Designing a nanobody against a pteridine pyrophosphokinase

This site poses a problem of mixed chemistry. A helix exposes greasy leucine, valine and methionine side chains among glutamates, beside an acidic strand and a stretch bearing histidine and arginine. A binder must cover the nonpolar surface without stranding the charges. The target is 2-amino-4-hydroxy-6-hydroxymethyldihydropteridine pyrophosphokinase from Verrucomicrobiota, and the binder is a nanobody (VHH). Every structure and outcome here is a computed prediction, not a laboratory measurement.

Target sequence: MGLEHKMVYVALGSNLGESELTLRMAAARISDWSLEKVIGSSLWETEPLNCPPGSPSFINAVMGLNPKQGMSPESLLVDLLELEMQIGRERSGLANEPRKIDLDLISFGMETRNAESLILPHPRVFERQFVLSPLKEIAPDFILPGQNKSVTELLKDLPLDRVLKLDKLLLP

Starting nanobody: QVQLVESGGGLVQPRGSLRLSCAASGFTFPIRSMSWYRQAPGKEREMVSTIILVGGVTNYSDSVKGRFTISRDNAKNTVYLHMNSLKPEDTAVYYCNARDWGLNPWGQGTQVTVSS

Modelled complex:
Amino acid sequence: MGLEHKMVYVALGSNLGESELTLRMAAARISDWSLEKVIGSSLWETEPLNCPPGSPSFINAVMGLNPKQGMSPESLLVDLLELEMQIGRERSGLANEPRKIDLDLISFGMETRNAESLILPHPRVFERQFVLSPLKEIAPDFILPGQNKSVTELLKDLPLDRVLKLDKLLLP
Amino acid sequence: QVQLVESGGGLVQPRGSLRLSCAASGFTFPIRSMSWYRQAPGKEREMVSTIILVGGVTNYSDSVKGRFTISRDNAKNTVYLHMNSLKPEDTAVYYCNARDWGLNPWGQGTQVTVSS
Repeated sequence: MGLEHKMVYVALGSNLGESELTLRMAAARISDWSLEKVIGSSLWETEPLNCPPGSPSFINAVMGLNPKQGMSPESLLVDLLELEMQIGRERSGLANEPRKIDLDLISFGMETRNAESLILPHPRVFERQFVLSPLKEIAPDFILPGQNKSVTELLKDLPLDRVLKLDKLLLP
Repeated sequence: QVQLVESGGGLVQPRGSLRLSCAASGFTFPIRSMSWYRQAPGKEREMVSTIILVGGVTNYSDSVKGRFTISRDNAKNTVYLHMNSLKPEDTAVYYCNARDWGLNPWGQGTQVTVSS
């Protein structure tokens, strides 16, 4: 709880290929990158935004990890995006459909970036209930870099989205 | 508002070369990565190559390593796929895809045909 300003937070999302299992597989891999035991949110179901009719719901979650010495926002984002590609080559066991996962860096302690290659935290974090709702579960009082409102307060300012907390954890 | 437009496809002889372009527009913030996928008739869409904006890290599927090169021109917000030593099995519609926090747009595709 009081460690949010030292933690790294990562967003996970999937809407294809056994989404819940896919998130858990990714979380297990990301857990190996942490110096200490990671913290995970519940799984959340989100209606697809601006997607073709009939698009499946997203399953979203957030996790927190402790950065190793020498880890940077840039190196971690590369690792996350490479993991996305690795998982995207796998097939689900039940429906034999491609797995798909979106992994993104929410914040890296109190670090900021404002470069052509990276803006951190990404401004869209503050607009996305499917990121902030699971983040509130594990870091409700955290004030993201560049903000003057906590995660809880930011959520109150957002338009209502259809997000549903599932009775399932990212890290069982 | 966000658009990806592919170009540069066409008919080519075996062992020939092509350069595909993907021009990105309508993005307000830096794109996380851009990728090329392809889909041959009767087959599923498969990843070909990815370039991660941060650090310029590239990745390739095994089927194209050593023959294809992905690159980008930051000033033009454009990604290229340089395809060399083309084979008939490279015949496919090639699609550009971008990753930009919550937005994963696709282009409409460009046909590459390698004559047998």

Residues are numbered sequentially along each chain, not by an antibody scheme. Mutations are always in the binder. Each design is compared with the parent sequence, the best one so far.

1. With R32Q+N104R, this binder is predicted to grip the target better. In CDR1, Arg32 pairs with target Asp104, whereas Gln32 only grazes the surface. In CDR3, Asn104's hydrogen bond to target Asp102 gives way to Arg104's salt bridges with target Glu84 and Asp102. Positive charge may be better placed here, though neither mutation is tested alone. Both enter the parent sequence.

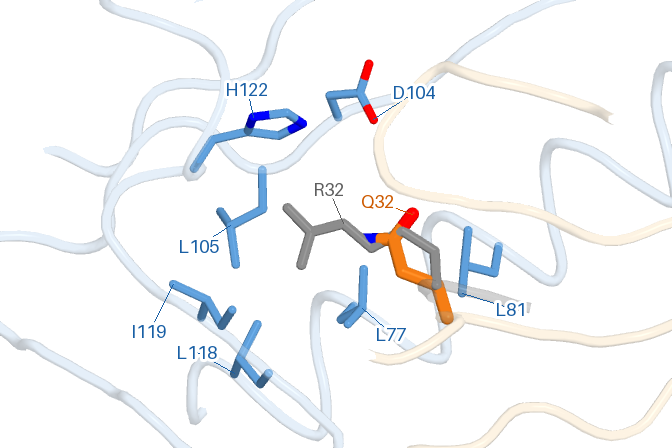
R32Q near target Leu77, Leu81 and Asp104, with the old side chain gray, the new one orange and target residues blue. Throughout, dashed lines are the polar contacts of just the one model drawn; a bond that most other predictions lack is treated as absent in the text.

2. What happens to predicted binding with I52G+V54T is that it goes down sharply. In the parent's CDR2, Ile52 covers target Val78 and Leu81, and Val54 meets target Glu74, Leu77 and Ser117. The variant finds no reliable docking position. Removing one greasy side chain and making another polar probably undermines the hold on the helix. The parent stays.

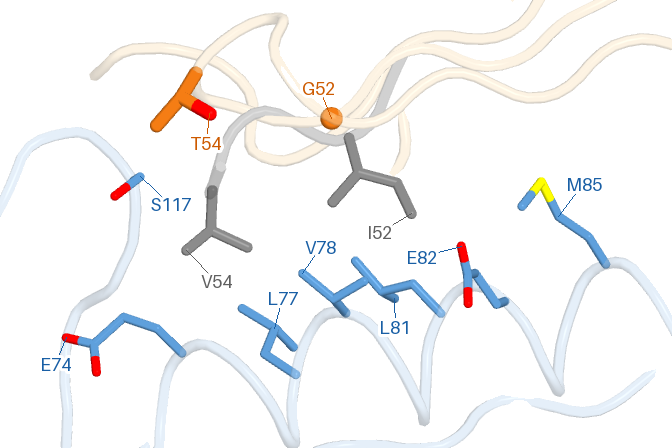
I52G+V54T laid onto the earlier pose, beside target Leu77, Val78 and Leu81.

3. For mutant T28V+W101F, modelled target binding is enhanced. Binder position 28 makes no lasting contact either way. Trp101 lies against target Leu118, Ile119 and His122 through Arg124; Phe101 keeps His122 and Arg124 and reaches Asp104, Val125 and Val131. Binder Asp100 also gains a hydrogen bond to target His122. The smaller ring may fit better, although an indirect effect of Val28 is possible. Both mutations are kept.

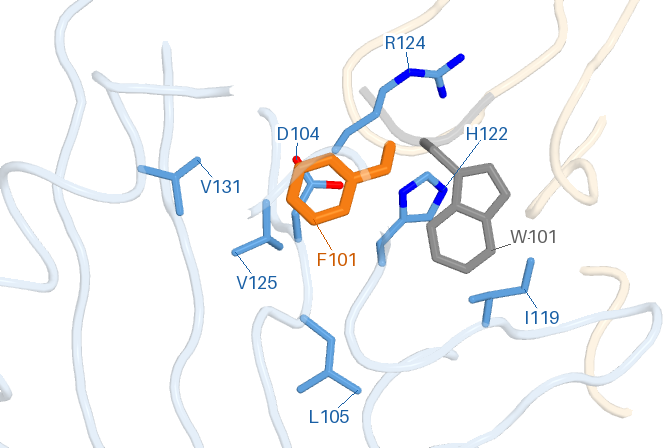
W101F among target Asp104, His122, Arg124, Val125 and Val131.

4. With T50D+F101H, affinity for the target is expected to decrease. Asp50, like Thr50, rests on target Met85, but brings a charge to that nonpolar side chain. His101 lies against target His122 and Pro123, giving up phenylalanine's contact with Val125 and Val131. Either gain in polarity could be the cost, and neither is kept.

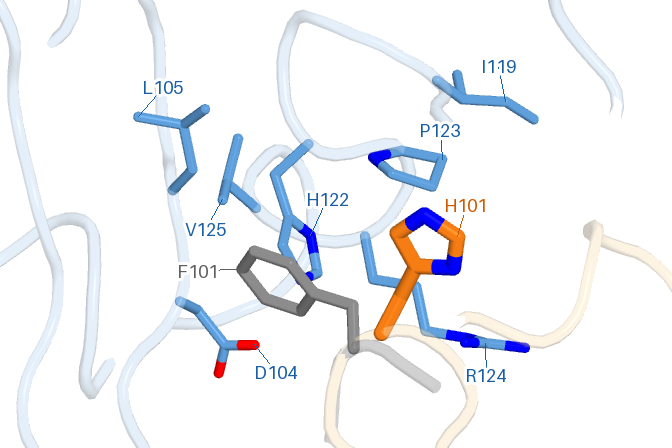
F101H near target His122, Pro123 and Val125.

5. With F29D+R99H, the binder is predicted to grip the target far worse. Phe29 covers target His122, Pro123 and Arg124; Asp29 pairs with Arg124 but leaves Pro123. Binder Arg99 forms salt bridges with target Glu84 and Asp104 and bonds to the Leu103 backbone, while His99's polar contact is just a hydrogen bond to Asp104. The shorter, mostly neutral histidine probably serves this acidic patch poorly, though the lost phenyl ring may matter too. The parent stands.

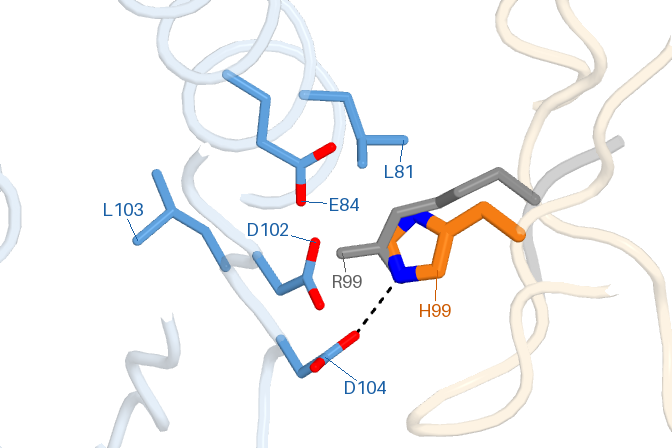
R99H facing target Glu84, Leu103 and Asp104.

6. Computed binding with P30A+S33T goes down steeply. Pro30 sits against target Glu116, Ser117 and Ile119, whereas Ala30 meets His122 instead, and binder Phe29 loses its hold on His122 through Arg124. Thr33 presses on target Leu81, which Ser33 only brushes. CDR1 appears to rearrange, through either the lost proline or the added methyl group. The pair is dropped.

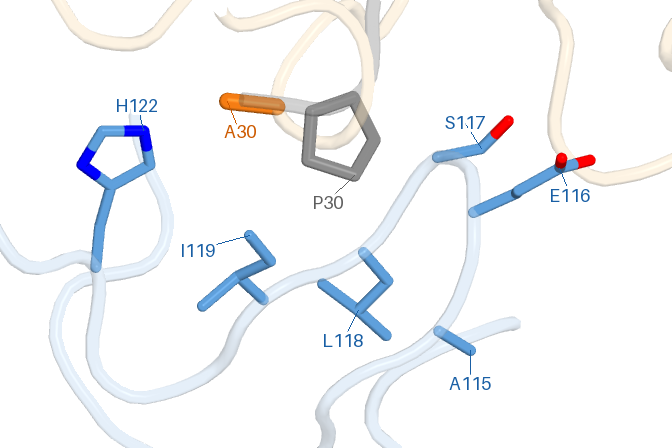
P30A beside target Glu116, Ser117, Ile119 and His122.

7. For mutant D100E+F101L, predicted binding is greatly diminished. Asp100 hydrogen-bonds to target His122 and pairs with Arg124, but Glu100 holds neither. Leu101 touches target His122 and Pro123 without reaching the valines that Phe101 contacts. Being greasy may not suffice at position 101, although this design cannot separate the mutations. The parent is unchanged.

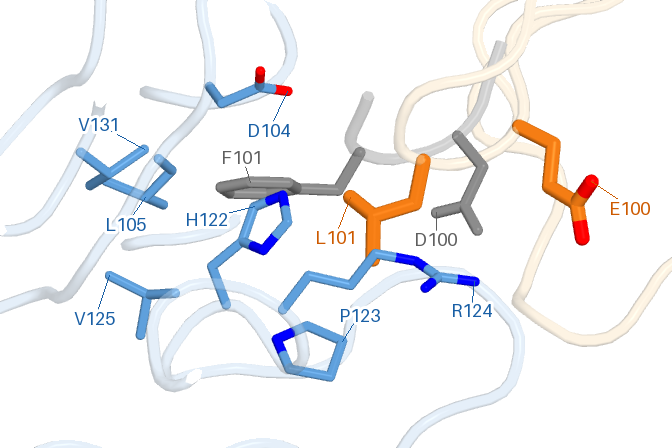
D100E+F101L near target His122, Pro123, Arg124 and Val125.

8. With D100V, affinity is expected to decrease. Valine can replace neither aspartate's hydrogen bond to target His122 nor its salt bridge to Arg124, and it makes no stable contact. Because this mutation comes alone, it suggests that the carboxylate is useful. Asp100 stays.

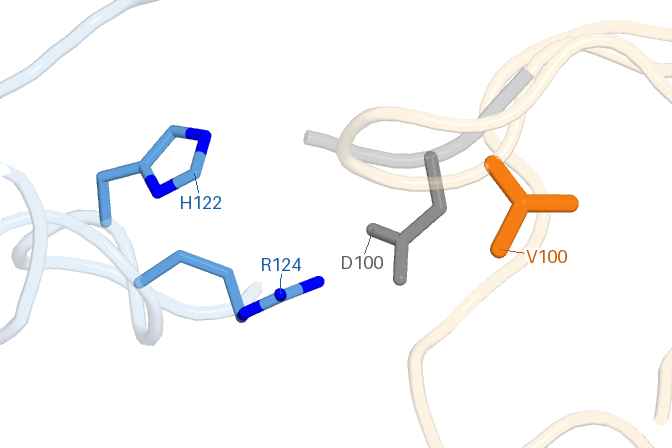
D100V beside target His122 and Arg124.

9. With Q32N, the modelled grip is far worse. Gln32 skims target Leu77, Leu81 and Asp104, while the shorter Asn32 settles against the leucines. Binder Phe29 loses target His122 and binder Val57 loses target Val78, but other contacts appear. These shifts do not clearly explain so large a drop. Gln32 remains.

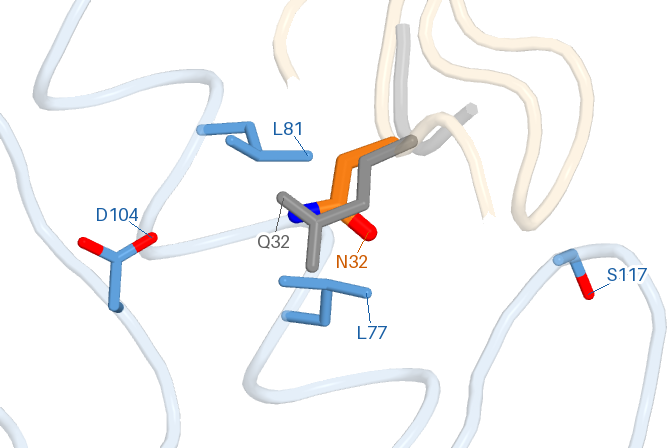
Q32N near target Leu77, Leu81 and Asp104.

10. Predicted binding with G55L goes up. Gly55 in CDR2 has no lasting contact, whereas Leu55 lies on target Glu74 and Val78. Binder Gln32 also closes on target Leu77, and binder Val54 reaches target Leu118. The leucine probably buries more of the helix's greasy face, and it joins the parent sequence.

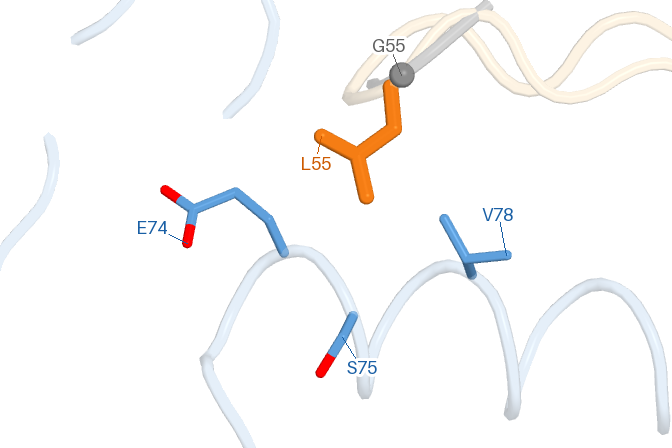
G55L beside target Glu74, Ser75 and Val78.

11. For mutant D100W, computed binding is severely diminished. Aspartate's links to target His122 and Arg124 are replaced by a bulky, uncharged ring, and no dependable pose emerges. Lost charge pairing, perhaps compounded by crowding, would fit both this result and the milder one with valine. Tryptophan is rejected.

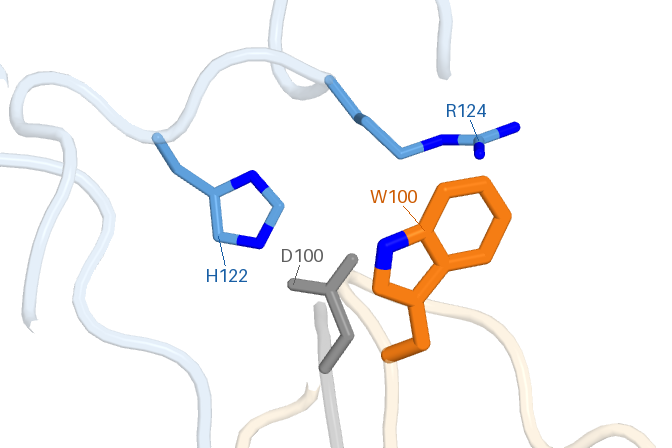
D100W near target His122 and Arg124.

12. With V54S, predicted affinity decreases sharply. Val54 spans target Glu74, Leu77, Ser117 and Leu118, and Ser54 retains only Ser117. Binder Leu55 also lets go of target Val78. Valine seems to fill a nonpolar gap beside the helix that a small hydroxyl side chain cannot, which also fits design 2. Val54 is retained.

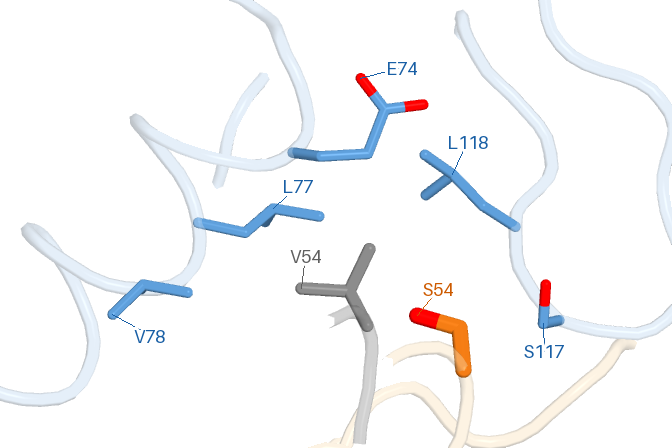
V54S among target Glu74, Leu77, Ser117 and Leu118.

13. With D100E, the binder is predicted to grip about the same. Glu100 loses the hydrogen bond to target His122 but keeps the salt bridge to Arg124, so charge seems to matter more than length. This points to F101L as the likelier problem in design 7, though that parent lacked Leu55. Asp100 is kept.

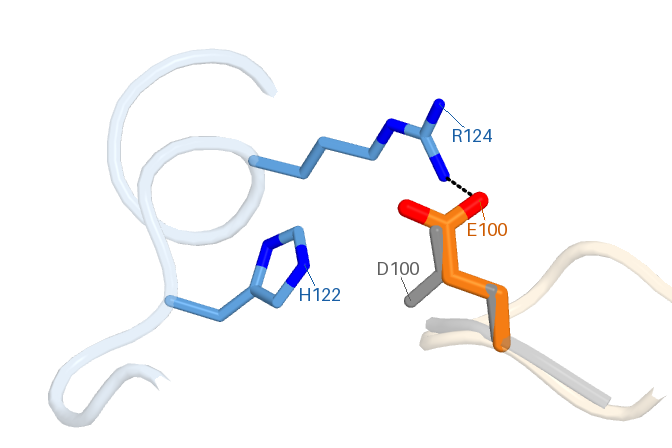
D100E facing target His122 and Arg124.

14. Modelled binding with P30L+R104Y stays roughly put. Leu30 leaves target Glu116 and Ser117 for His122 and Pro123, while binder Phe29 loses its contacts there. Tyr104 trades arginine's salt bridges for a hydrogen bond to target Asp102 and packing against that residue and target Arg99. Leucine may stand in for Phe29 better than alanine does in design 6, or the mutations may offset each other. The parent stays.

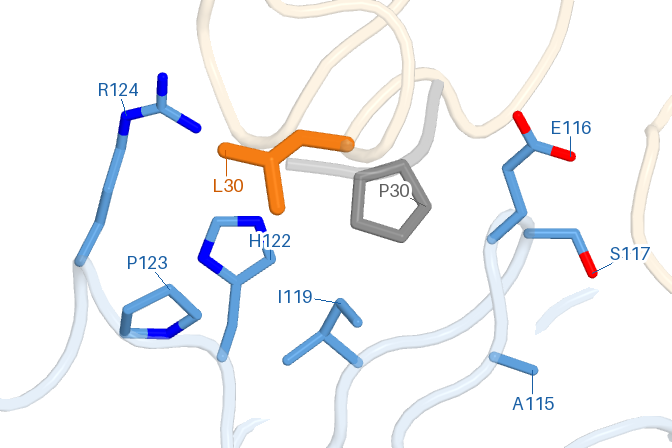
P30L near target Glu116, Ile119, His122 and Pro123.

15. For mutant I52L+L55I, predicted binding is greatly diminished. Leu52 keeps target Leu81 but exchanges Val78 for Met85, and Ile55 has only a glancing contact with Val78 and Glu82, where Leu55 rests on Glu74 and Val78. The whole binder shifts, pulling its Phe29 off the target. These residues are isomers, so branching probably matters at one or both positions. Neither mutation is adopted.

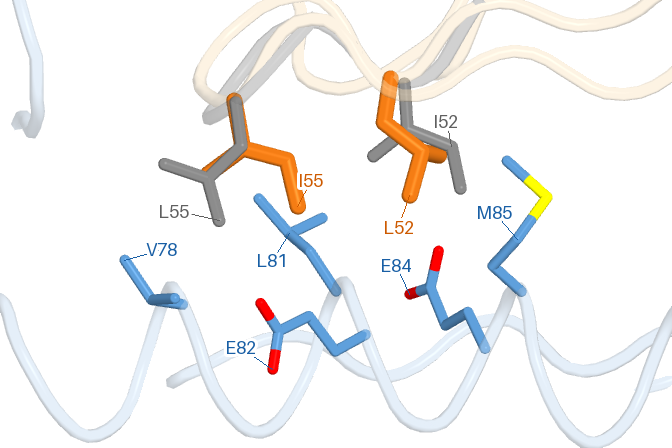
I52L+L55I with the old binder laid onto the new pose, near target Val78, Leu81, Glu82 and Met85.

16. With F101S+G102T, affinity is expected to decrease substantially. Ser101 stays near target His122 and Pro123 but abandons Phe101's packing on Asp104, Arg124 and Val125. Thr102 meets target Arg124, whereas Gly102 only grazes Arg128. The missing ring is a plausible cause, as in designs 4 and 7, but replacing glycine could also strain CDR3. The parent is retained.

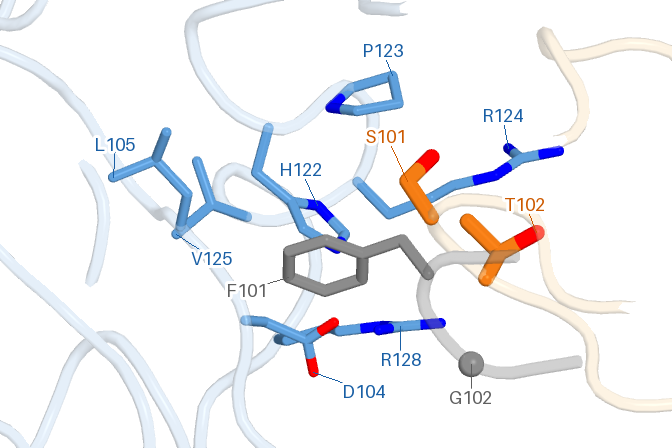
F101S+G102T near target His122, Arg124, Val125 and Arg128.

The best sequence overall is design 10, which carries T28V+R32Q+G55L+W101F+N104R. Its interface is modelled with confidence, and its predicted binding is far better than that of the starting nanobody.

Final nanobody: QVQLVESGGGLVQPRGSLRLSCAASGFVFPIQSMSWYRQAPGKEREMVSTIILVLGVTNYSDSVKGRFTISRDNAKNTVYLHMNSLKPEDTAVYYCNARDFGLRPWGQGTQVTVSS

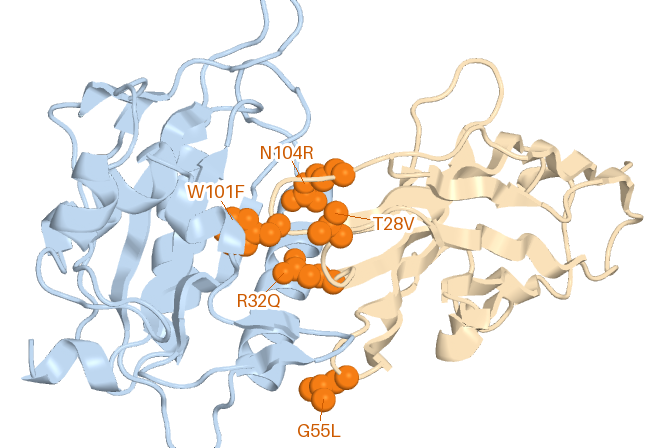
The final complex, with the target pale blue, the binder pale orange and the side chains that differ from the start shown as orange spheres.

On the target's helix, the predictions favor well-fitted nonpolar side chains from CDR2: Ile52, Val54 and Leu55 covering target Leu77, Val78 and Leu81. For the acidic patch of target Glu84, Asp102 and Asp104, they favor binder Arg99 and Arg104, although Tyr104 is tolerated alongside Leu30. Around target His122 through Val125, they favor phenylalanine at binder position 101 and an acid at 100 to pair with target Arg124, with binder Phe29 and Pro30 packing nearby. Glutamine is the preferred residue among those tried at binder position 32.

The clearest things the predictions disfavor are serine at 54, asparagine at 32 and uncharged, greasy residues at 100. With less certainty, since the mutations come in pairs, they also disfavor smaller or more polar replacements for Phe101, histidine at 99, and exchanging leucine and isoleucine in CDR2.